Designing a minibinder for a MarR family regulator

How does a small protein grip a surface that is both oily and charged? This site on a MarR family transcriptional regulator from Rubrobacter sets leucines and a tryptophan among arginines, a lysine and other polar groups. A binder has to cover the nonpolar parts while leaving each charge with water or a partner.

The target sequence is: MQREITGVSTKDALRLWLRLLSLTNMVEGRLRRNLRAHYGVTLPRFDVMAALYDKEPAGASMGDIAQRLLVTNGNVTGIVERLEREGLVRRRQRPEDRRSYIVRLTEEGRRSFEAMAKDLEGWVATMFAGLDEEEIGHLAELLGKAKRSVRSTAGEEG

The starting binder, 85 residues long, is: DDSDFKEDIEDILNDLKSLIEEDEALSLKTVLRKYKVAVYVAKEYIDDSLVKEFIKVFKEYFEKFRDDNDDDEDVEEFEEFLKEN

Computed backbone of the complex, before any changes:
Amino acid sequence: MQREITGVSTKDALRLWLRLLSLTNMVEGRLRRNLRAHYGVTLPRFDVMAALYDKEPAGASMGDIAQRLLVTNGNVTGIVERLEREGLVRRRQRPEDRRSYIVRLTEEGRRSFEAMAKDLEGWVATMFAGLDEEEIGHLAELLGKAKRSVRSTAGEEG
Amino acid sequence: DDSDFKEDIEDILNDLKSLIEEDEALSLKTVLRKYKVAVYVAKEYIDDSLVKEFIKVFKEYFEKFRDDNDDDEDVEEFEEFLKEN
């Protein structure tokens, strides 16, 4: 499966990809464990609340939430129903389509999310504390370049 | 050097094991998306014993969480992956 690609060996590209996947999984695992330990919250529930927080004050449709989270509408519906039972979100019928809903955080939901988000910032800072400021900046720059390369080569797989 | 792949692949395997240990149900679609590439790289570049260990853990995940999934297509895709490996 090795092929020579202009500017990058196939094996080096695969190594980079696995390193990124491994790192991403490690970070997500720590966040998942910390959210459970400190808040009793799953990562998908946190992600739904984050999506709603980004859409304040307008709120978001169930489809918008699902699209942002790459889940089916069925999965999002169950999460939203649980959050509503806990008083963290509220659903409101659209004036122009009574079969669709806009979902918003309640004030308690907003406070809960803000507390979790603040702790998450600290957890992420701790995870990367082995890198100094210059190393973090350089890594972020290289990852940005890699993302641009992925976008610019879309459809060139042959 | 193939040993460089092994460390990252083992980290990915350990993350999958942690989902089982923590009783953390991700969708079958998400699990395949996040983890199956490590199986293919292990098969191509490392050895069959690591592949077998991955497949064992995938089977454990499926057995523990398969009733938590909403979508028959995702169940079938997971089963097909297990049969191929």

All structures and binding outcomes here come from computation, and none has been measured. Each variant is made from the parent sequence, meaning the best design so far, and compared with it. Mutations always refer to the binder.

What does D1S do at the binder's tip, where D1 has no lasting contact with the target? The variant scores about level with the parent sequence and is not kept. S1 forms a backbone hydrogen bond with target R15, which may be worth little at a mobile chain end.

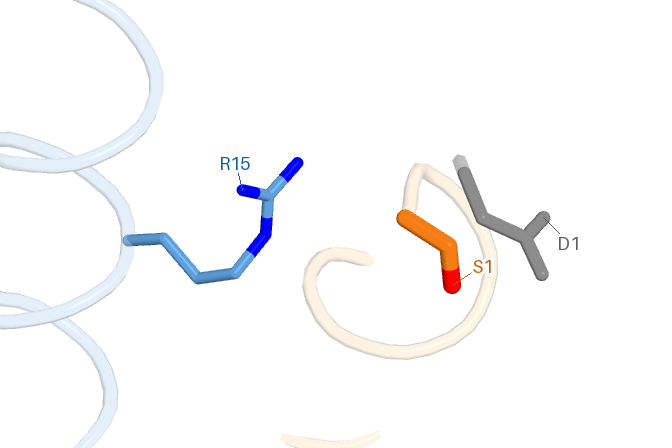
D1S beside target R15, with the old side chain gray, the new one orange and target residues blue. The close-ups each come from a single predicted structure, whose polar contacts are dashed; the discussion ignores those that don't recur across predictions.

Does A25D matter, given that loop residue A25 has no steady hold on the target? The prediction hardly moves, and the parent sequence stays. The aspartate finds no partner either, so extra negative charge alone seems insufficient.

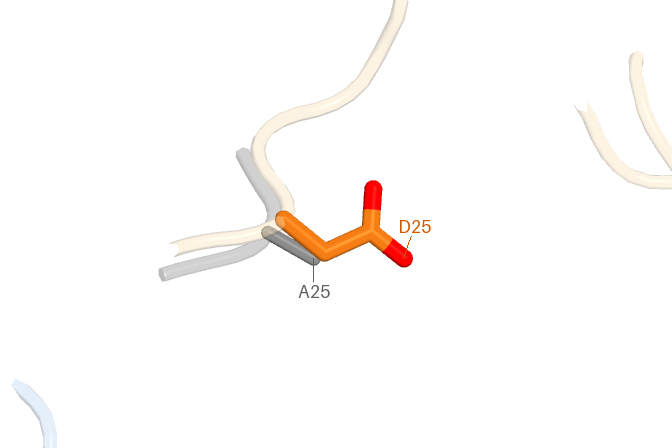
A25D, with no target residue near enough to draw.

What happens with D8E/E22Q/K34L? Binder D8 lies against target L18, R19 and S22, forming a salt bridge with R19. Binder E22 pairs with target R33 and has a backbone hydrogen bond to R36, while binder K34 pairs with target E28. The variant scores far below the parent sequence and cannot be placed reliably on the target. Disturbing these charge pairs together is a plausible cause, though no single mutation can be blamed.

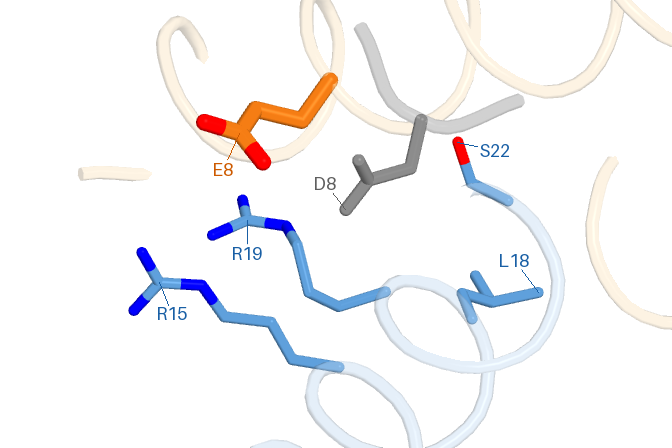
D8E laid onto the earlier pose, with target R15, L18, R19 and S22.

How about V75K, at a fourth-helix position with no regular target contact? It scores much like the parent sequence, which is retained. The lysine does not engage the target either, probably explaining the tie.

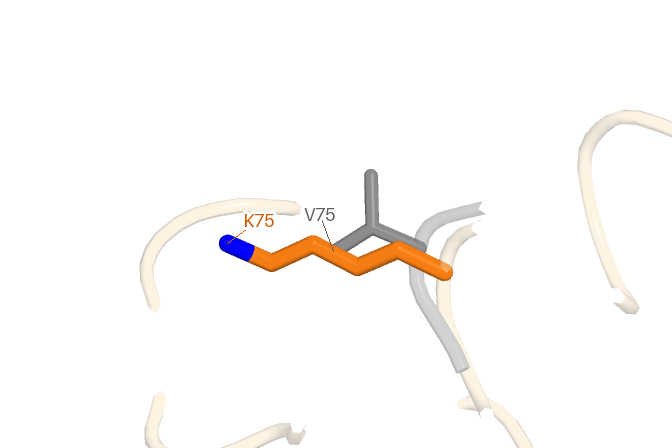
V75K, with no target residue within drawing range.

What does F5Q do to the complex, where binder F5 nestles among target K11, L14, R15 and L18? It is predicted to destabilize it. Q5 reaches only R15 and L18. Binder D2 gains a salt bridge to target R15, but binder E22 loses its backbone bond to target R36. A polar amide probably makes a poor cover for leucines and the hydrocarbon stems of basic side chains.

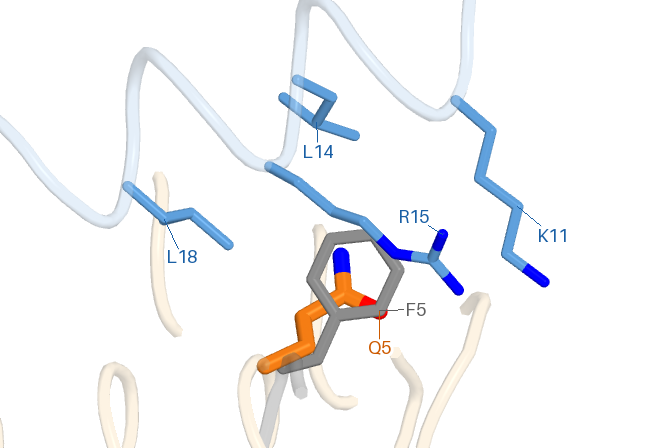
F5Q among target K11, L14, R15 and L18.

Does N69D change anything, in a loop where N69 has no settled target partner? The result is essentially even, and the mutation is left behind. D69 likewise makes no lasting contact.

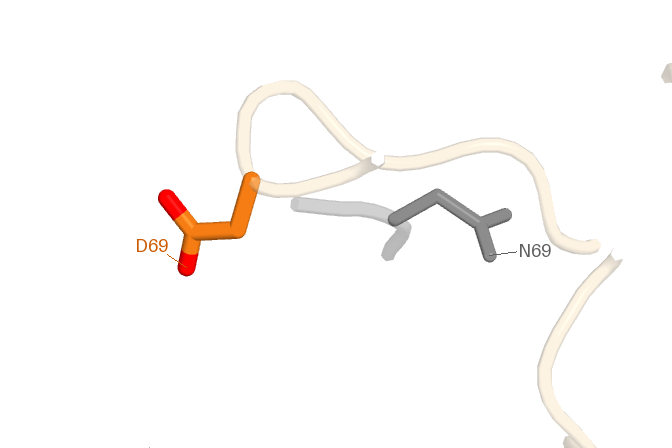
N69D, with the old binder laid onto the new pose and no target residue close enough to show.

What comes of F5Q/I12V/L19A? Besides F5 and its patch around target L14 and L18, this changes I12, which rests on target L21 and S22, and L19, which leans on target R32. The variant scores far below the parent sequence, with no dependable binding arrangement. The drop exceeds that of F5Q alone, suggesting that trimming one or both aliphatic side chains costs further packing.

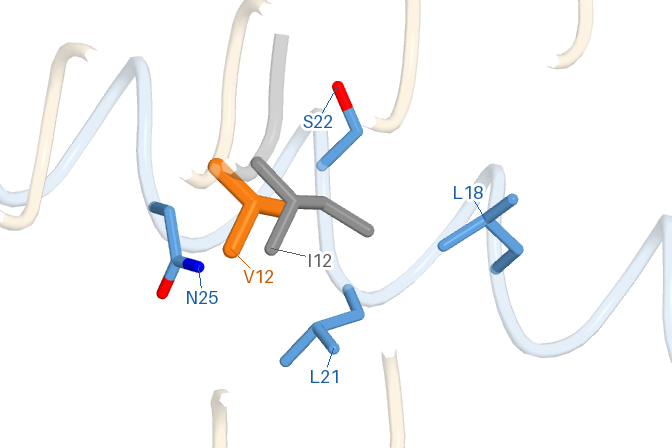
I12V near target L18, L21, S22 and N25.

And I12Y alone, replacing the isoleucine over target L21 and S22? It scores far below the parent sequence. Y12 touches both residues and also target L18, but binder L19 and E24 lose contact with target R32, and E24 loses its salt bridge to target R36. The bulky ring may wedge the helix out of position.

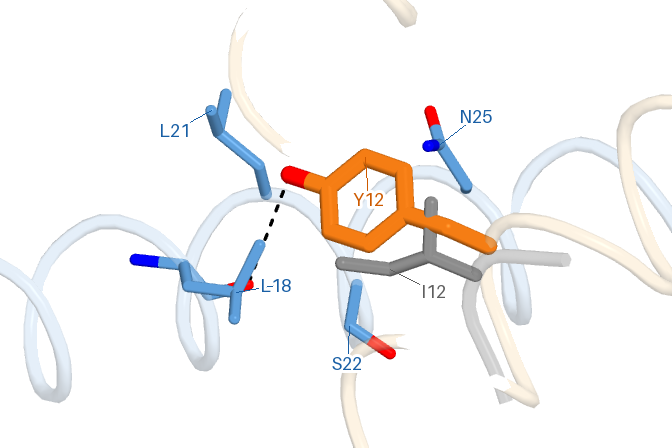
I12Y facing target L18, L21, S22 and N25.

How does I12T/L19M/Y35I fare? The original residues meet target L21 and S22, rest against target R32, and graze target N25, respectively. The variant scores far below the parent sequence, and its placement is uncertain. A smaller, polar threonine may suit target L21 poorly, but the other mutations could contribute.

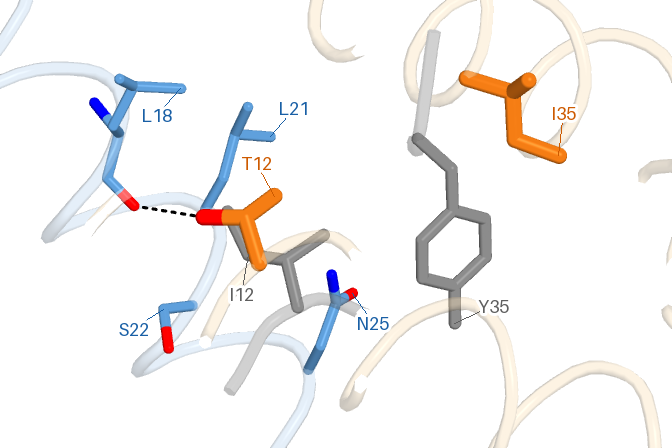
I12T and Y35I with target L18, L21, S22 and N25.

What is the effect of D11F/E22K/D70Q? Binder D11 skims target S22 and M26, binder E22 engages target R33 and R36, and binder D70 has no regular partner. The combination is predicted to destabilize the complex. F11 covers target S22, N25 and M26, and Q70 brushes target T72, but K22 puts a positive charge near target R32. That arginine loses binder L19 and gains a salt bridge from binder E24, while binder D15 gains a hydrogen bond to target N25. The charge reversal may outweigh the gains.

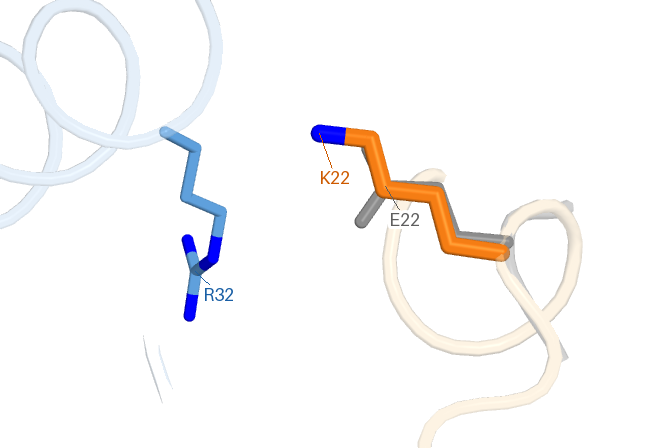
E22K near target R32, with the old binder laid onto the new pose.

What if D1N neutralizes the side chain of the unengaged first residue? The variant scores on a par with the parent sequence, which stands. N1 just reaches target R15, while the contact of binder L19 with target R32 and the backbone bond of binder E22 to target R36 disappear. The contacts do not explain why those losses cost so little.

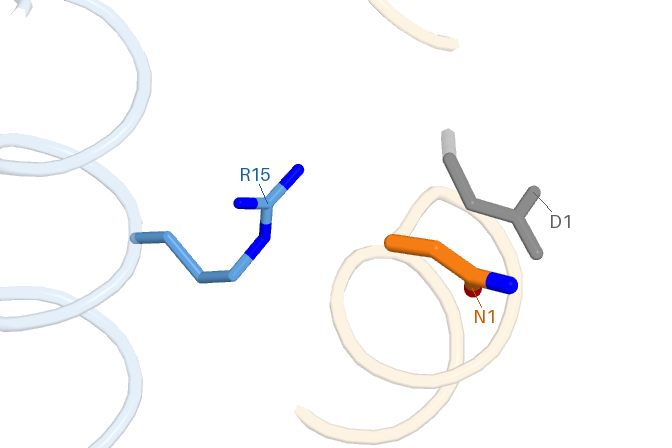
D1N near target R15, with the old binder overlaid on the new pose.

Where does D2S/D15G/Y35Q land? Binder D2 pairs with target K11, while binder D15 lies against target N25, which binder Y35 touches lightly. The variant scores below the parent sequence. S2 and G15 disengage, and binder E22 loses its backbone bond to target R36, although Q35 hydrogen bonds to target N25 and binder D11 meets target M26. The missing salt bridge and glycine's tendency to loosen helices are both possible causes.

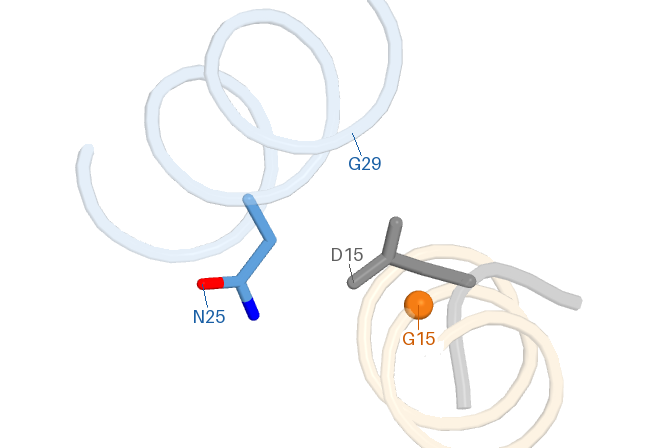
D15G with target N25 and G29.

What follows from F5M/V41A/Y45F? These residues share one target patch: F5 contacts K11, L14, R15 and L18, V41 contacts L18, and Y45 contacts K11 and L14. The set is predicted to stabilize the complex, and the variant becomes the parent sequence. On the target, M5 covers K11, R15 and L18, A41 meets L14 and L18, and F45 keeps K11 and L14. Binder D2 adds a salt bridge to target R15. Unlike glutamine, methionine keeps position 5 nonpolar, and the three side chains may fit together more snugly, though their contributions cannot be separated.

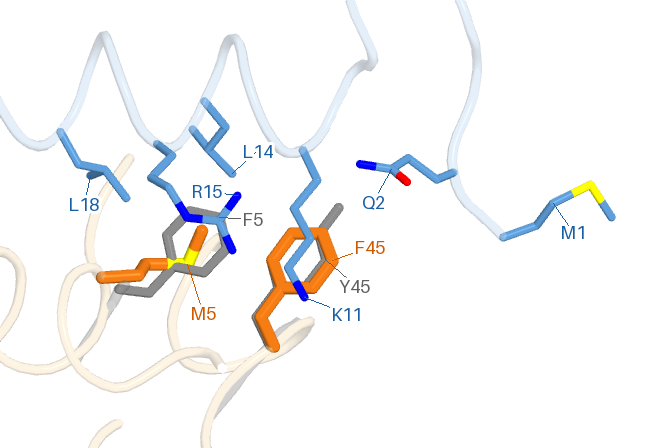
F5M and Y45F with target residues including K11, L14, R15 and L18.

How does D2W/E22D/Y35F compare? Binder D2 now pairs with target K11 and R15, binder E22 pairs with target R32 and R33, and binder Y35 grazes target N25. The variant scores far below the parent sequence. W2 finds no steady partner, D22 holds only R32, and F35 settles against N25. Binder M5 also loses target K11, and binder E24 loses target R32 and R36. Weaker charge pairing at both ends of the first helix is a likely explanation.

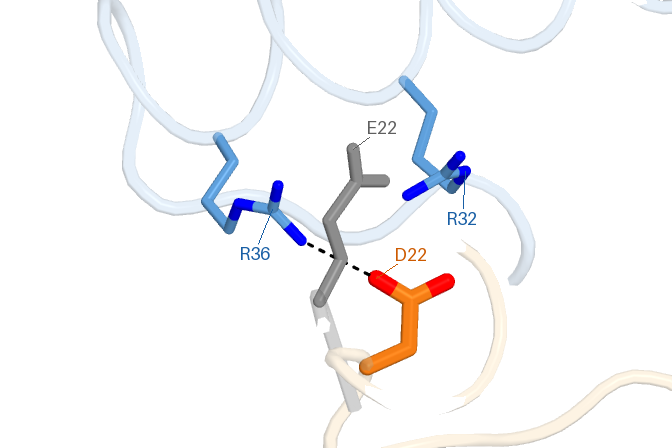
E22D with target R32 and R36, the old binder laid onto the new pose.

What about D15S, given that binder D15 now touches target N25 and forms a salt bridge with target R32? It scores above the parent sequence and is carried forward. S15 hydrogen bonds to N25, and the binder shifts. Binder E22 leaves target R33, and binder E24 leaves target R32 for a hydrogen bond with target T42 and a salt bridge with target R45. Binder A25 gains a backbone bond to target N75. The small hydroxyl side chain may hold N25 while letting the loop reach these new partners.

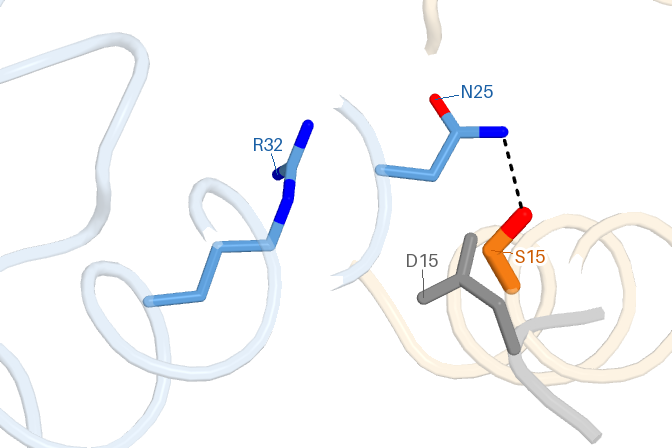
D15S beside target N25 and R32.

Does V37I/D68E/N69Q alter the picture? Binder V37 rests on target W17, binder D68 has a backbone hydrogen bond to target T72, and binder N69 is unengaged. The variant scores about the same as the parent sequence and is not adopted. I37 keeps W17 and, along with binder A41, gains target L14, while binder D70 engages target N73. E68 and Q69 only brush T72, so gains and losses may cancel.

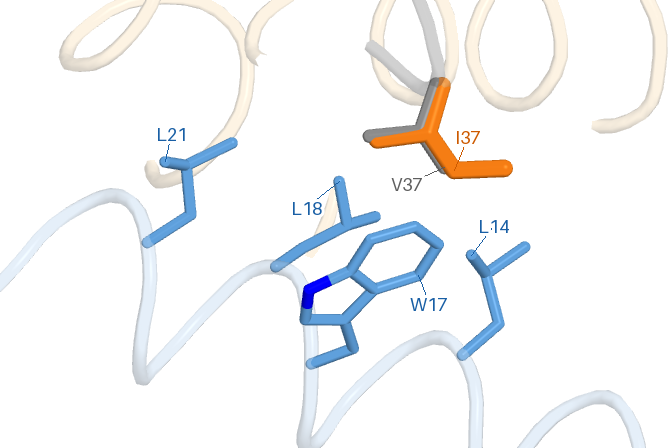
V37I among target L14, W17, L18 and L21.

The best design overall carries F5M/D15S/V41A/Y45F. It scores far above the starting binder, and its interface is predicted with confidence.

Its sequence is: DDSDMKEDIEDILNSLKSLIEEDEALSLKTVLRKYKVAVYAAKEFIDDSLVKEFIKVFKEYFEKFRDDNDDDEDVEEFEEFLKEN

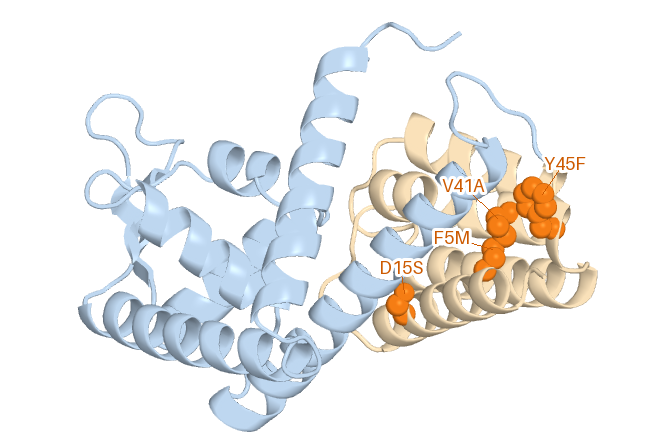
The whole final complex, with the target pale blue, the binder pale orange and the mutated side chains as orange spheres.

So what does this target want from a binder? The predictions favor nonpolar cover for target L14, W17, L18 and L21, supplied by binder M5, I9, I12, V37 and F45, with M5, A41 and F45 supported only as a set. Isoleucine is the best of the residues tried at binder position 12, and a small hydrogen-bonding serine is favored at 15, opposite target N25.

Around that core, they favor matched charges: binder D2 with target K11 and R15, binder D8 with target R19, binder E22 and E24 with target R36 and R45, and binder K34 with target E28. They disfavor glutamine at position 5, bulky tyrosine at 12, and combinations that disrupt those charge pairs or put lysine beside target R32. Adding charges that find no partner brings no predicted gain.